A minibinder against guanylate kinase

The starting design is a helical minibinder of 63 residues that rests against guanylate kinase from leotiomyceta, mainly through its second helix, the loop leading into it, and its last helix.

Target sequence: MASELPTDRRPLVISGPSGVGKGTLFKLLFQRHPDTFTLSVSHTTRGPRAGEQDGVDYHYVTKDAFRDLIAHDGFVEHAQFGDNLYGTSKKTIADQTAKGKVVVLDIEMEGVKQVQKSDMDARYVFVAPPSADELERRLRGRGTESEASIQKRLTQAKVELAYAETGVHDKVIINEDLETAYKELEDFVYKA

Starting design: MTEEEKRLVEAAKKYGLSNPKFDRLAFKLGIEDDARIDRLVEQAKAEGYDFSKPNFFFFFDLF

Modelled complex:
């Protein structure tokens, strides 16, 4: 076969606290399956910065067009930061899926809640540390962050861990050993 | 660079400049002016950071 595709091609929604090693796991997935997965291209109402391309970096739209998409239930999640709107459109996900890709959504917990309430059928993976104490040791091990910054990240991580305990995810992967955690991820993604 | 500016440069390295997580952090830190962001990007390039890589790889290098 020219490419290896999972039988289940539904979008993957990934979450997990900062510092848990989520990015390393998904880097391995993308590296080992280079034509299978893609990140979604978001919509934004901000103007492009120099060198950004419409349809590549973002879908750049007016506020009126964005609000029309909201009114027609065109987003699986959206948020506002300052004067600008950001969102993940149903059409973008559908277009990328039609090209034979499994779309990966790396979005914050509030976006995950929106996707769960949407009509999109997705798979939810949570990457957890072995314990809260181990996450703290990993965050502190860099030695360069202020105590205030570390406490803020730990407080947010506790909120995310509590949300994961509500049973909303299809798979919880404890990232203690990277290759073991990666094997669990790969097995889940390719499960028939 | 201020501590806030350092955080934003690290976010640019981690997420890329065309990512809602970067844009959200820029808003939270009050660093939304394109000229200021451009200066920070140029400082990161002068320090050897390579922004030519696809943005999605940056999600996975910082954990």
């Amino acid at each position: 076969m020219a490419s290896e595709l999972p039988t289940d091609r539904r979008p993957l929604v990934i979450s997990g606290p900062s510092g848990v090693g989520k990015g390393t796991l998904f880097k391995l997935l993308f590296q080992r399956h280079p034509d299978t997965f893609t990140l979604s291209v978001s919509h934004t109402t901000r103007g492009p910065r120099a060198g950004e391309q419409d349809g590549v970096d973002y879908h750049y739209v007016t506020k009126d067009a964005f609000r029309d998409l909201i009114a027609h239930d065109g987003f699986v999640e959206h948020a506002q930061f300052g004067d600008n709107l950001y969102g993940t459109s149903k059409k973008t996900i559908a277009d990328q899926t039609a090209k034979g890709k499994v779309v990966v959504l790396d979005i914050e917990m509030e976006g995950v809640k929106q996707v769960q309430k949407s009509d999109m059928d997705a798979r939810y993976v949570f990457v957890a540390p072995p314990s809260a104490d181990e996450l703290e040791r990993r965050l502190r091990g860099r030695g360069t962050e202020s105590e205030a910054s570390i406490q803020k990240r730990l407080t947010q991580a506790k909120v995310e861990l509590a949300y994961a305990e509500t049973g909303v995810h299809d798979k919880v992967i404890i990232n203690e050993d990277l290759e073991t955690a990666y094997k669990e991820l790969e097995d889940f993604v390719y499960k028939a | 660079m201020t501590e806030e500016e350092k955080r934003l440069v690290e976010a640019a390295k981690k997420y890329g400049l065309s990512n809602p997580k970067f844009d959200r952090l820029a808003f939270k830190l009050g660093i939304e002016d394109d000229a200021r962001i451009d200066r920070l990007v140029e400082q990161a390039k002068a320090e050897g950071y390579d922004f030519s890589k696809p943005n999605f790889f940056f999600f996975f290098d910082l954990f």

The binder's loop at positions 17 to 19 hydrogen bonds to target Arg46, Arg49, Glu52 and Tyr58. In helix 2, binder Lys21, Asp23 and Arg24 pair with oppositely charged target residues, and in helix 3, binder Asp34 pairs with target Arg49. Phenylalanines in helix 4 lie against target Lys27, Phe30 and Leu39. All structures and outcomes here come from computation, and none reflects a measured affinity.

Trial 1, R7Q, ranks about level with the starting design. Binder Arg7, in helix 1, has no stable target contact, and glutamine only grazes target Ser149. The mutation is not kept.

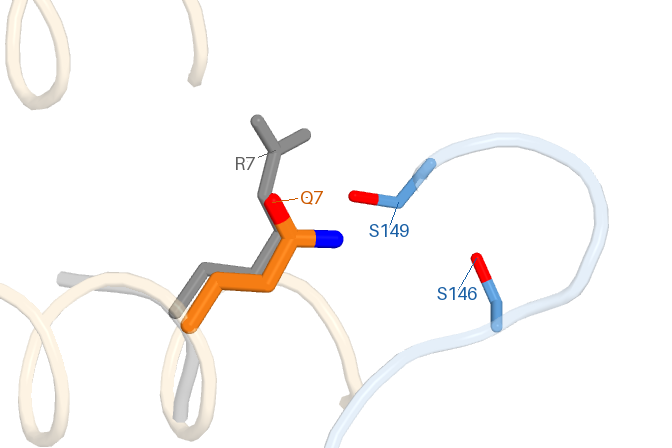
R7Q near target Ser146 and Ser149, with the old side chain gray, the new one orange and target residues blue. Dashes in these pictures mark polar contacts in a single prediction; the text goes by what most predictions agree on, which may be fewer bonds.

In trial 2, L17F leaves the prediction essentially unchanged and is set aside. This loop residue hydrogen bonds through its backbone, keeping its bond to target Arg49 and losing the one to Arg46. Binder Asp23 gains a hydrogen bond to target Tyr86 and binder Ile37 meets target Arg49, to no net benefit.

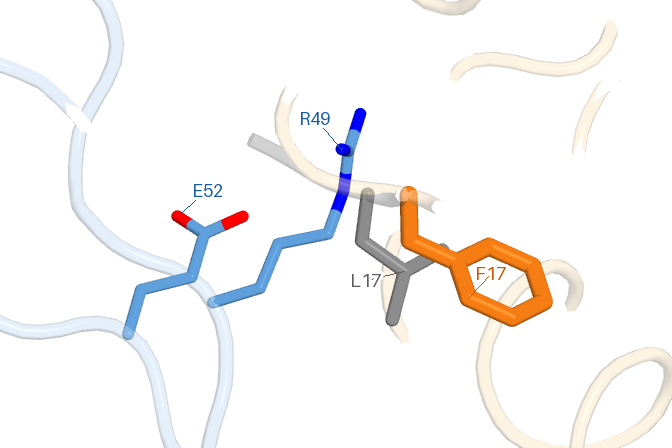
L17F beside target Arg49 and Glu52.

Trial 3, F56I, comes out even and is not kept. Binder Phe56, in helix 4, lies against target Phe30, whereas isoleucine finds no lasting partner and the pose shifts. That aromatic contact appears dispensable.

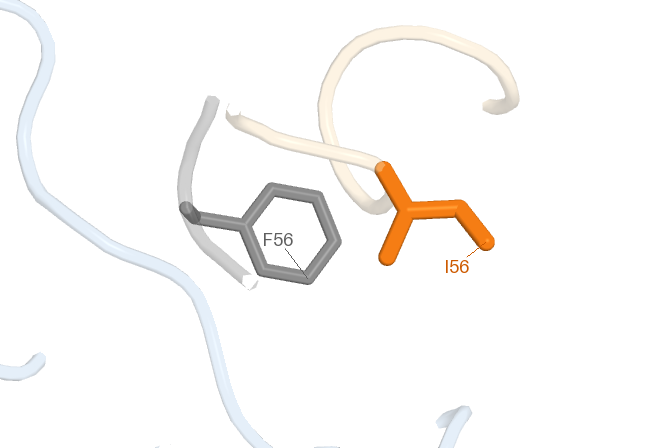
F56I, with the old binder laid onto the new pose.

With L17A, trial 4 is predicted to bind far better and becomes the best design so far. Alanine keeps the backbone hydrogen bond to target Arg49 but not to Arg46. The pose shifts, bringing binder Ser18 against target Glu52 and binder Lys21 into a salt bridge with target Glu108. Since leucine and phenylalanine fare alike, a small side chain may let the loop settle in a way that bulky ones prevent.

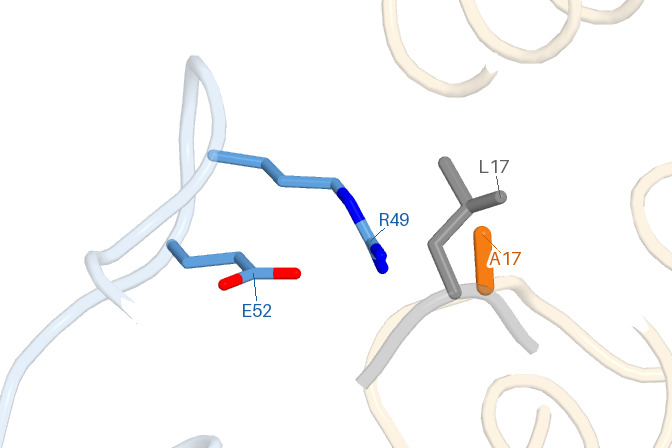
L17A beside target Arg49 and Glu52.

Trial 5, R24L, makes no clear difference, so arginine stays. Leucine still lies against target Phe81 and Glu108 but cannot form arginine's salt bridge to Glu108, and binder Lys21 loses its own bridge to that residue. Packing may matter more than charge here.

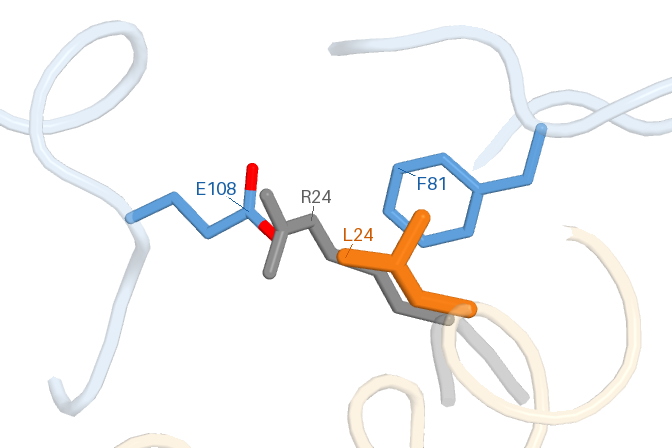
R24L with target Phe81 and Glu108.

E3N, in trial 6, ranks lower and is dropped. Binder Glu3, in helix 1, only brushes target Thr144, and asparagine makes no stable contact. So faint a contact does not explain the decline.

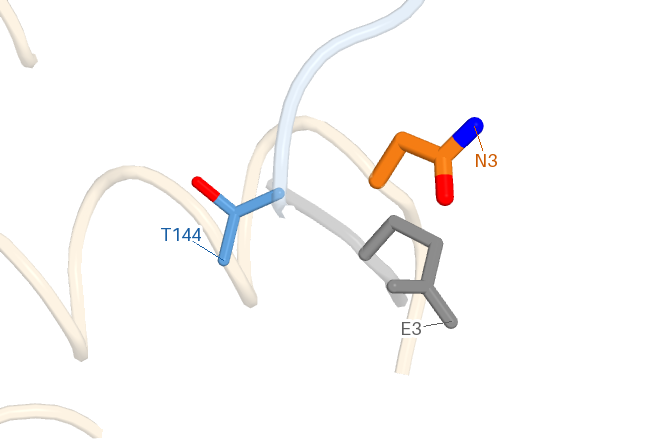
E3N near target Thr144.

Trial 7, D23Y, comes out far behind in the prediction and is discarded. Binder Asp23 forms salt bridges with target Arg46 and Arg49 and hydrogen bonds with target Tyr58 and Tyr86. With tyrosine, the binder cannot be placed reliably. A large neutral ring probably cannot replace a compact carboxylate among these positive charges and hydroxyl groups.

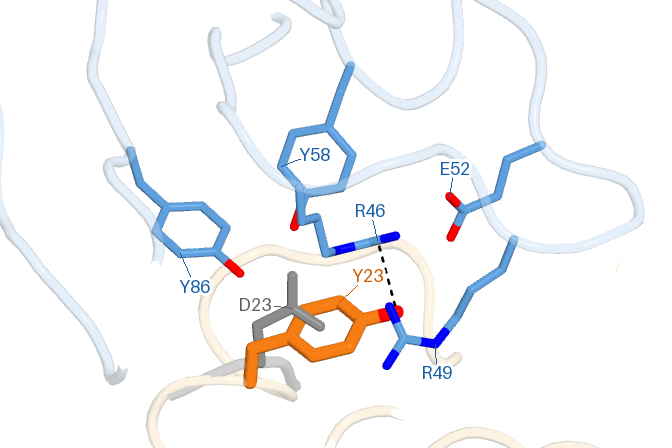
D23Y with target Arg46, Arg49, Glu52, Tyr58 and Tyr86.

Trial 8, K13A/N55D/F60M, ranks higher, and all three mutations are carried forward. Position 13, in helix 1, has no stable target contact before or after. Binder Asn55, in a loop, has none either, but aspartate there forms a salt bridge with target Lys27. In helix 4, binder Phe60 lies against target Lys22 and Asp106, while methionine has no settled partner in this model. Binder Asp61 also gains a backbone hydrogen bond to target Ser18. The new charge pair is a plausible contributor, but no mutation is tested alone.

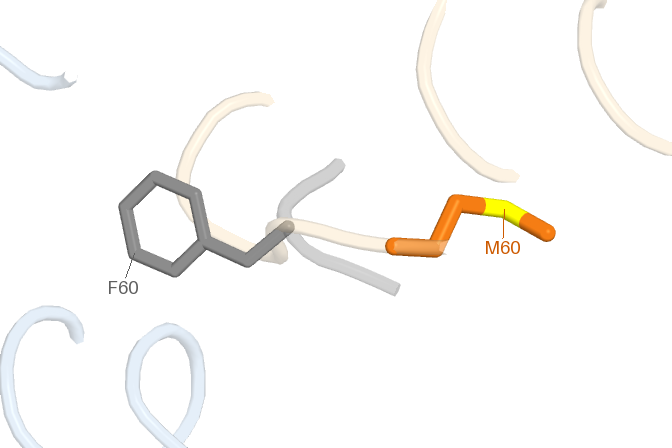
F60M, with the old binder laid onto the new pose.

In trial 9, F27L is expected to hurt, and phenylalanine stays. Both side chains reach from helix 2 to target Phe81 and Gly82, so the partners alone do not explain the result. A flat aromatic ring may cover this patch better than a branched chain.

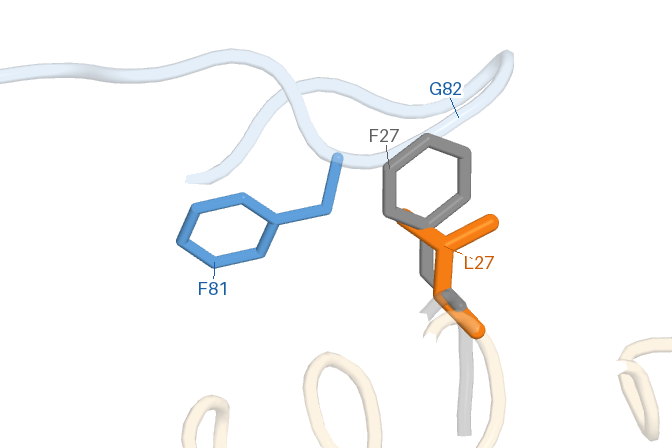
F27L against target Phe81 and Gly82.

Trial 10, D61L, is predicted to bind far worse and is rejected. The backbone hydrogen bond from binder Asp61, in helix 4, to target Ser18 disappears, and leucine only skims target Ser18 and Arg142. That serine belongs to the kinase's phosphate-binding loop, which probably suits a small anion better than a hydrocarbon.

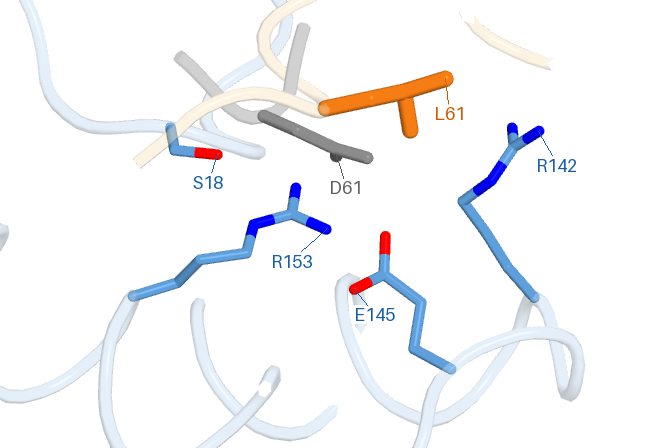
D61L with target Ser18, Arg142, Glu145 and Arg153.

R7K/D38V/F59D, in trial 11, roughly ties with the best design so far and is not adopted. Lysine loses the salt bridge that binder Arg7 now makes with target Glu145, and position 38 stays in marginal contact with target Arg49 and Ala50. Binder Phe59 has no stable partner at this stage, whereas aspartate hydrogen bonds to the backbone of target Lys22 and Gly23. The pose shifts, and gains and losses may cancel.

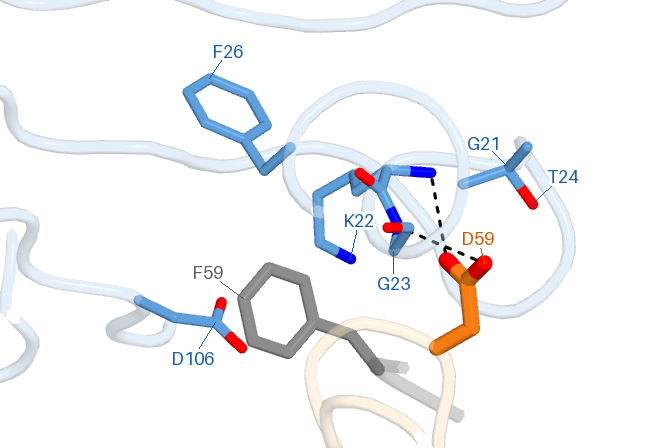
F59D with target Gly21, Lys22, Gly23, Thr24, Phe26 and Asp106.

Trial 12, A17L, ranks far lower, so alanine remains. The backbone hydrogen bond to target Arg49 survives, but binder Asp23 loses its bond to target Tyr86 and binder Asp34 no longer packs against target Arg49. This reversal supports the inference that bulk at position 17 disturbs the surrounding fit.

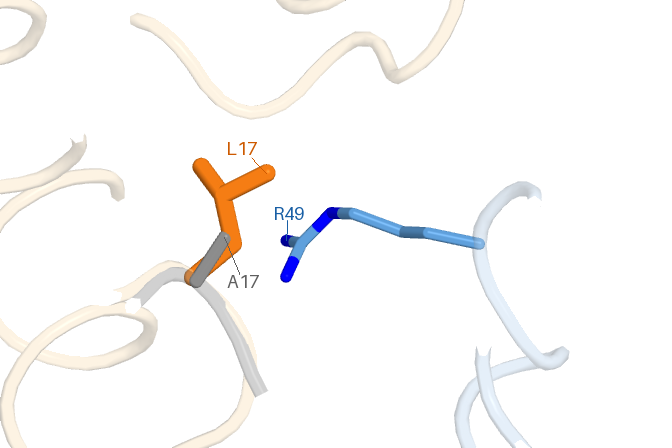
A17L beside target Arg49.

In trial 13, F59Y is predicted to be neutral and is left out. Tyrosine makes only glancing contact with target Asp106 where phenylalanine has no stable contact, so the added hydroxyl seems to offer little.

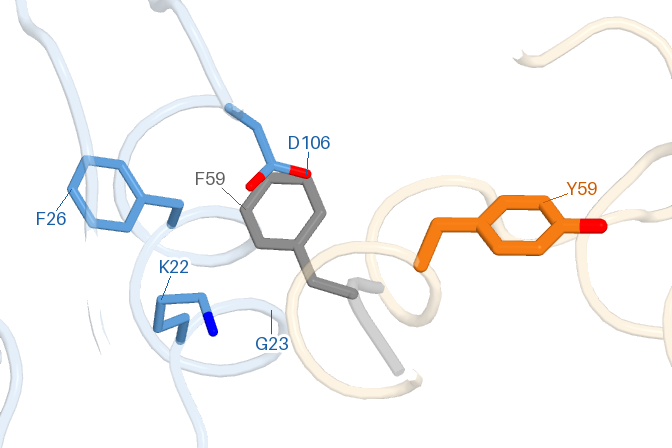
F59Y with target Lys22, Gly23, Phe26 and Asp106.

Trial 14, D34N, comes out ahead in the prediction and becomes the best design so far. Binder Asp34 has a salt bridge with target Arg49. Asparagine still lies against that arginine, hydrogen bonds to it, and adds a bond to the backbone of target Gly47. An amide can donate a hydrogen bond as well as accept one, which may suit this target loop better than a carboxylate.

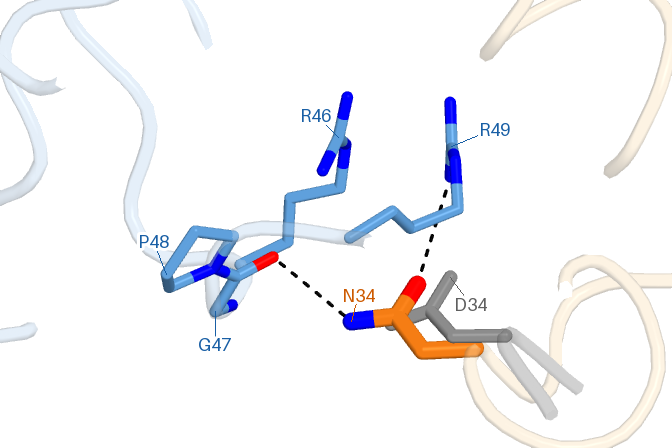
D34N with target Arg46, Gly47, Pro48 and Arg49.

F27W, in trial 15, ranks about the same and is not kept. Tryptophan covers target Phe81 and Gly82 as phenylalanine does. Together with the leucine result, this suggests that the patch favors an aromatic ring but does not reward a larger one.

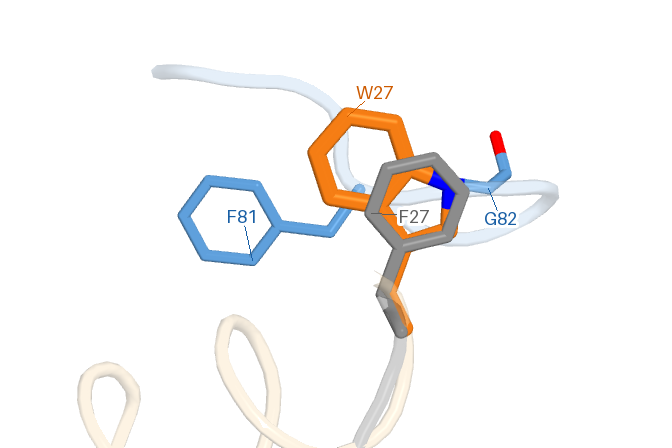
F27W against target Phe81 and Gly82.

Trial 16, F22I/F57Y/L62K, is expected to hurt greatly and is discarded. Isoleucine loses the contact between binder Phe22, in helix 2, and target Arg49. In helix 4, binder Phe57 lies against target Gly23, Phe26, Lys27 and Phe30, of which tyrosine retains only Lys27 and Phe30. Lysine loses the backbone hydrogen bond from binder Leu62 to target Ser18 and sits near target Arg142 and Arg153, where like charges may repel. Any of these changes could contribute.

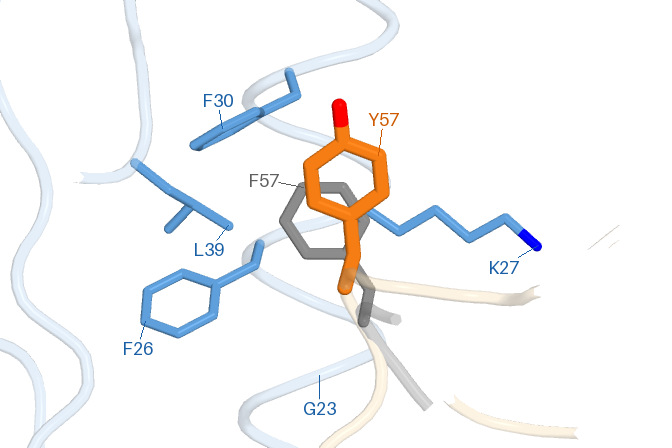
F57Y with target Gly23, Phe26, Lys27, Phe30 and Leu39.

Trial 17 applies R7Q to the best design so far, and the ranking holds steady. Neither side chain has a lasting target contact in this setting, and arginine stays.

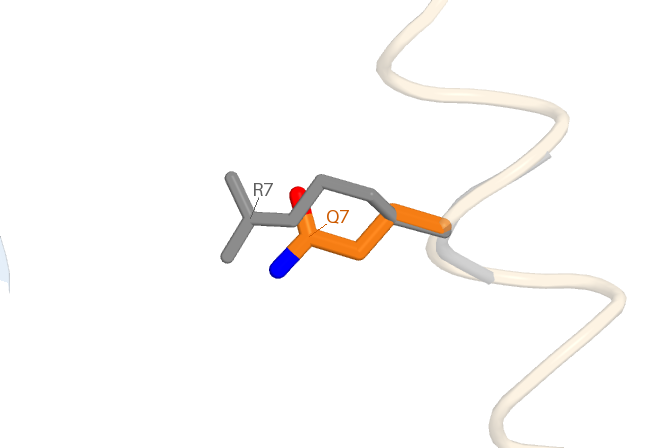
R7Q in close-up.

In trial 18, A35E has no appreciable predicted effect and is not kept. Neither alanine nor glutamate at this helix 3 position engages the target.

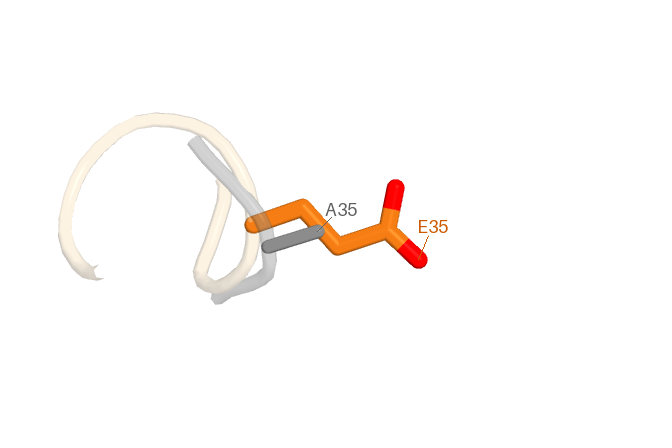
A35E in close-up.

The best design overall comes from trial 14 and carries K13A/L17A/D34N/N55D/F60M. It ranks far higher than the start, and its interface is predicted with confidence.

Final design: MTEEEKRLVEAAAKYGASNPKFDRLAFKLGIEDNARIDRLVEQAKAEGYDFSKPDFFFFMDLF

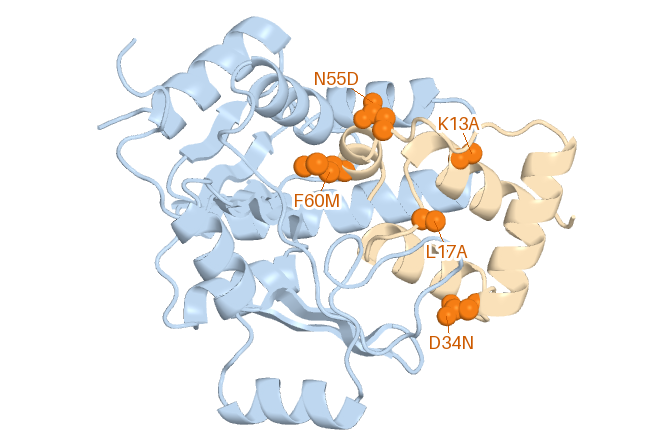
The final complex, with the target pale blue, the binder pale orange and side chains that differ from the start as orange spheres.

The predictions favor a binder that holds two regions of this target. Around target Arg46, Arg49, Tyr58 and Tyr86, they favor aspartate at binder position 23, a small residue such as alanine at 17, and asparagine at 34 to reach the target backbone. Nearby, binder position 27 does best with an aromatic ring against target Phe81 and Gly82, while 24 accepts arginine or leucine.

Around the phosphate-binding loop and the helix after it, they favor binder Asp61, which in the final model hydrogen bonds to the backbone of target Gly21, Lys22 and Gly23, much as a phosphate would. Binder Asp55 pairs with target Lys27, binder Phe57 rests on target Phe26 and Phe30, and binder Met60 now reaches target Ile14, Gly23 and Asp106, although these positions are tested only in combinations.

The changes tried at binder positions 7, 35, 56 and 59 bring no clear gain or loss. The predictions argue against bulk at 17, tyrosine at 23, leucine at 27 or 61, the combination F22I/F57Y/L62K and, for reasons the contacts leave open, asparagine at 3.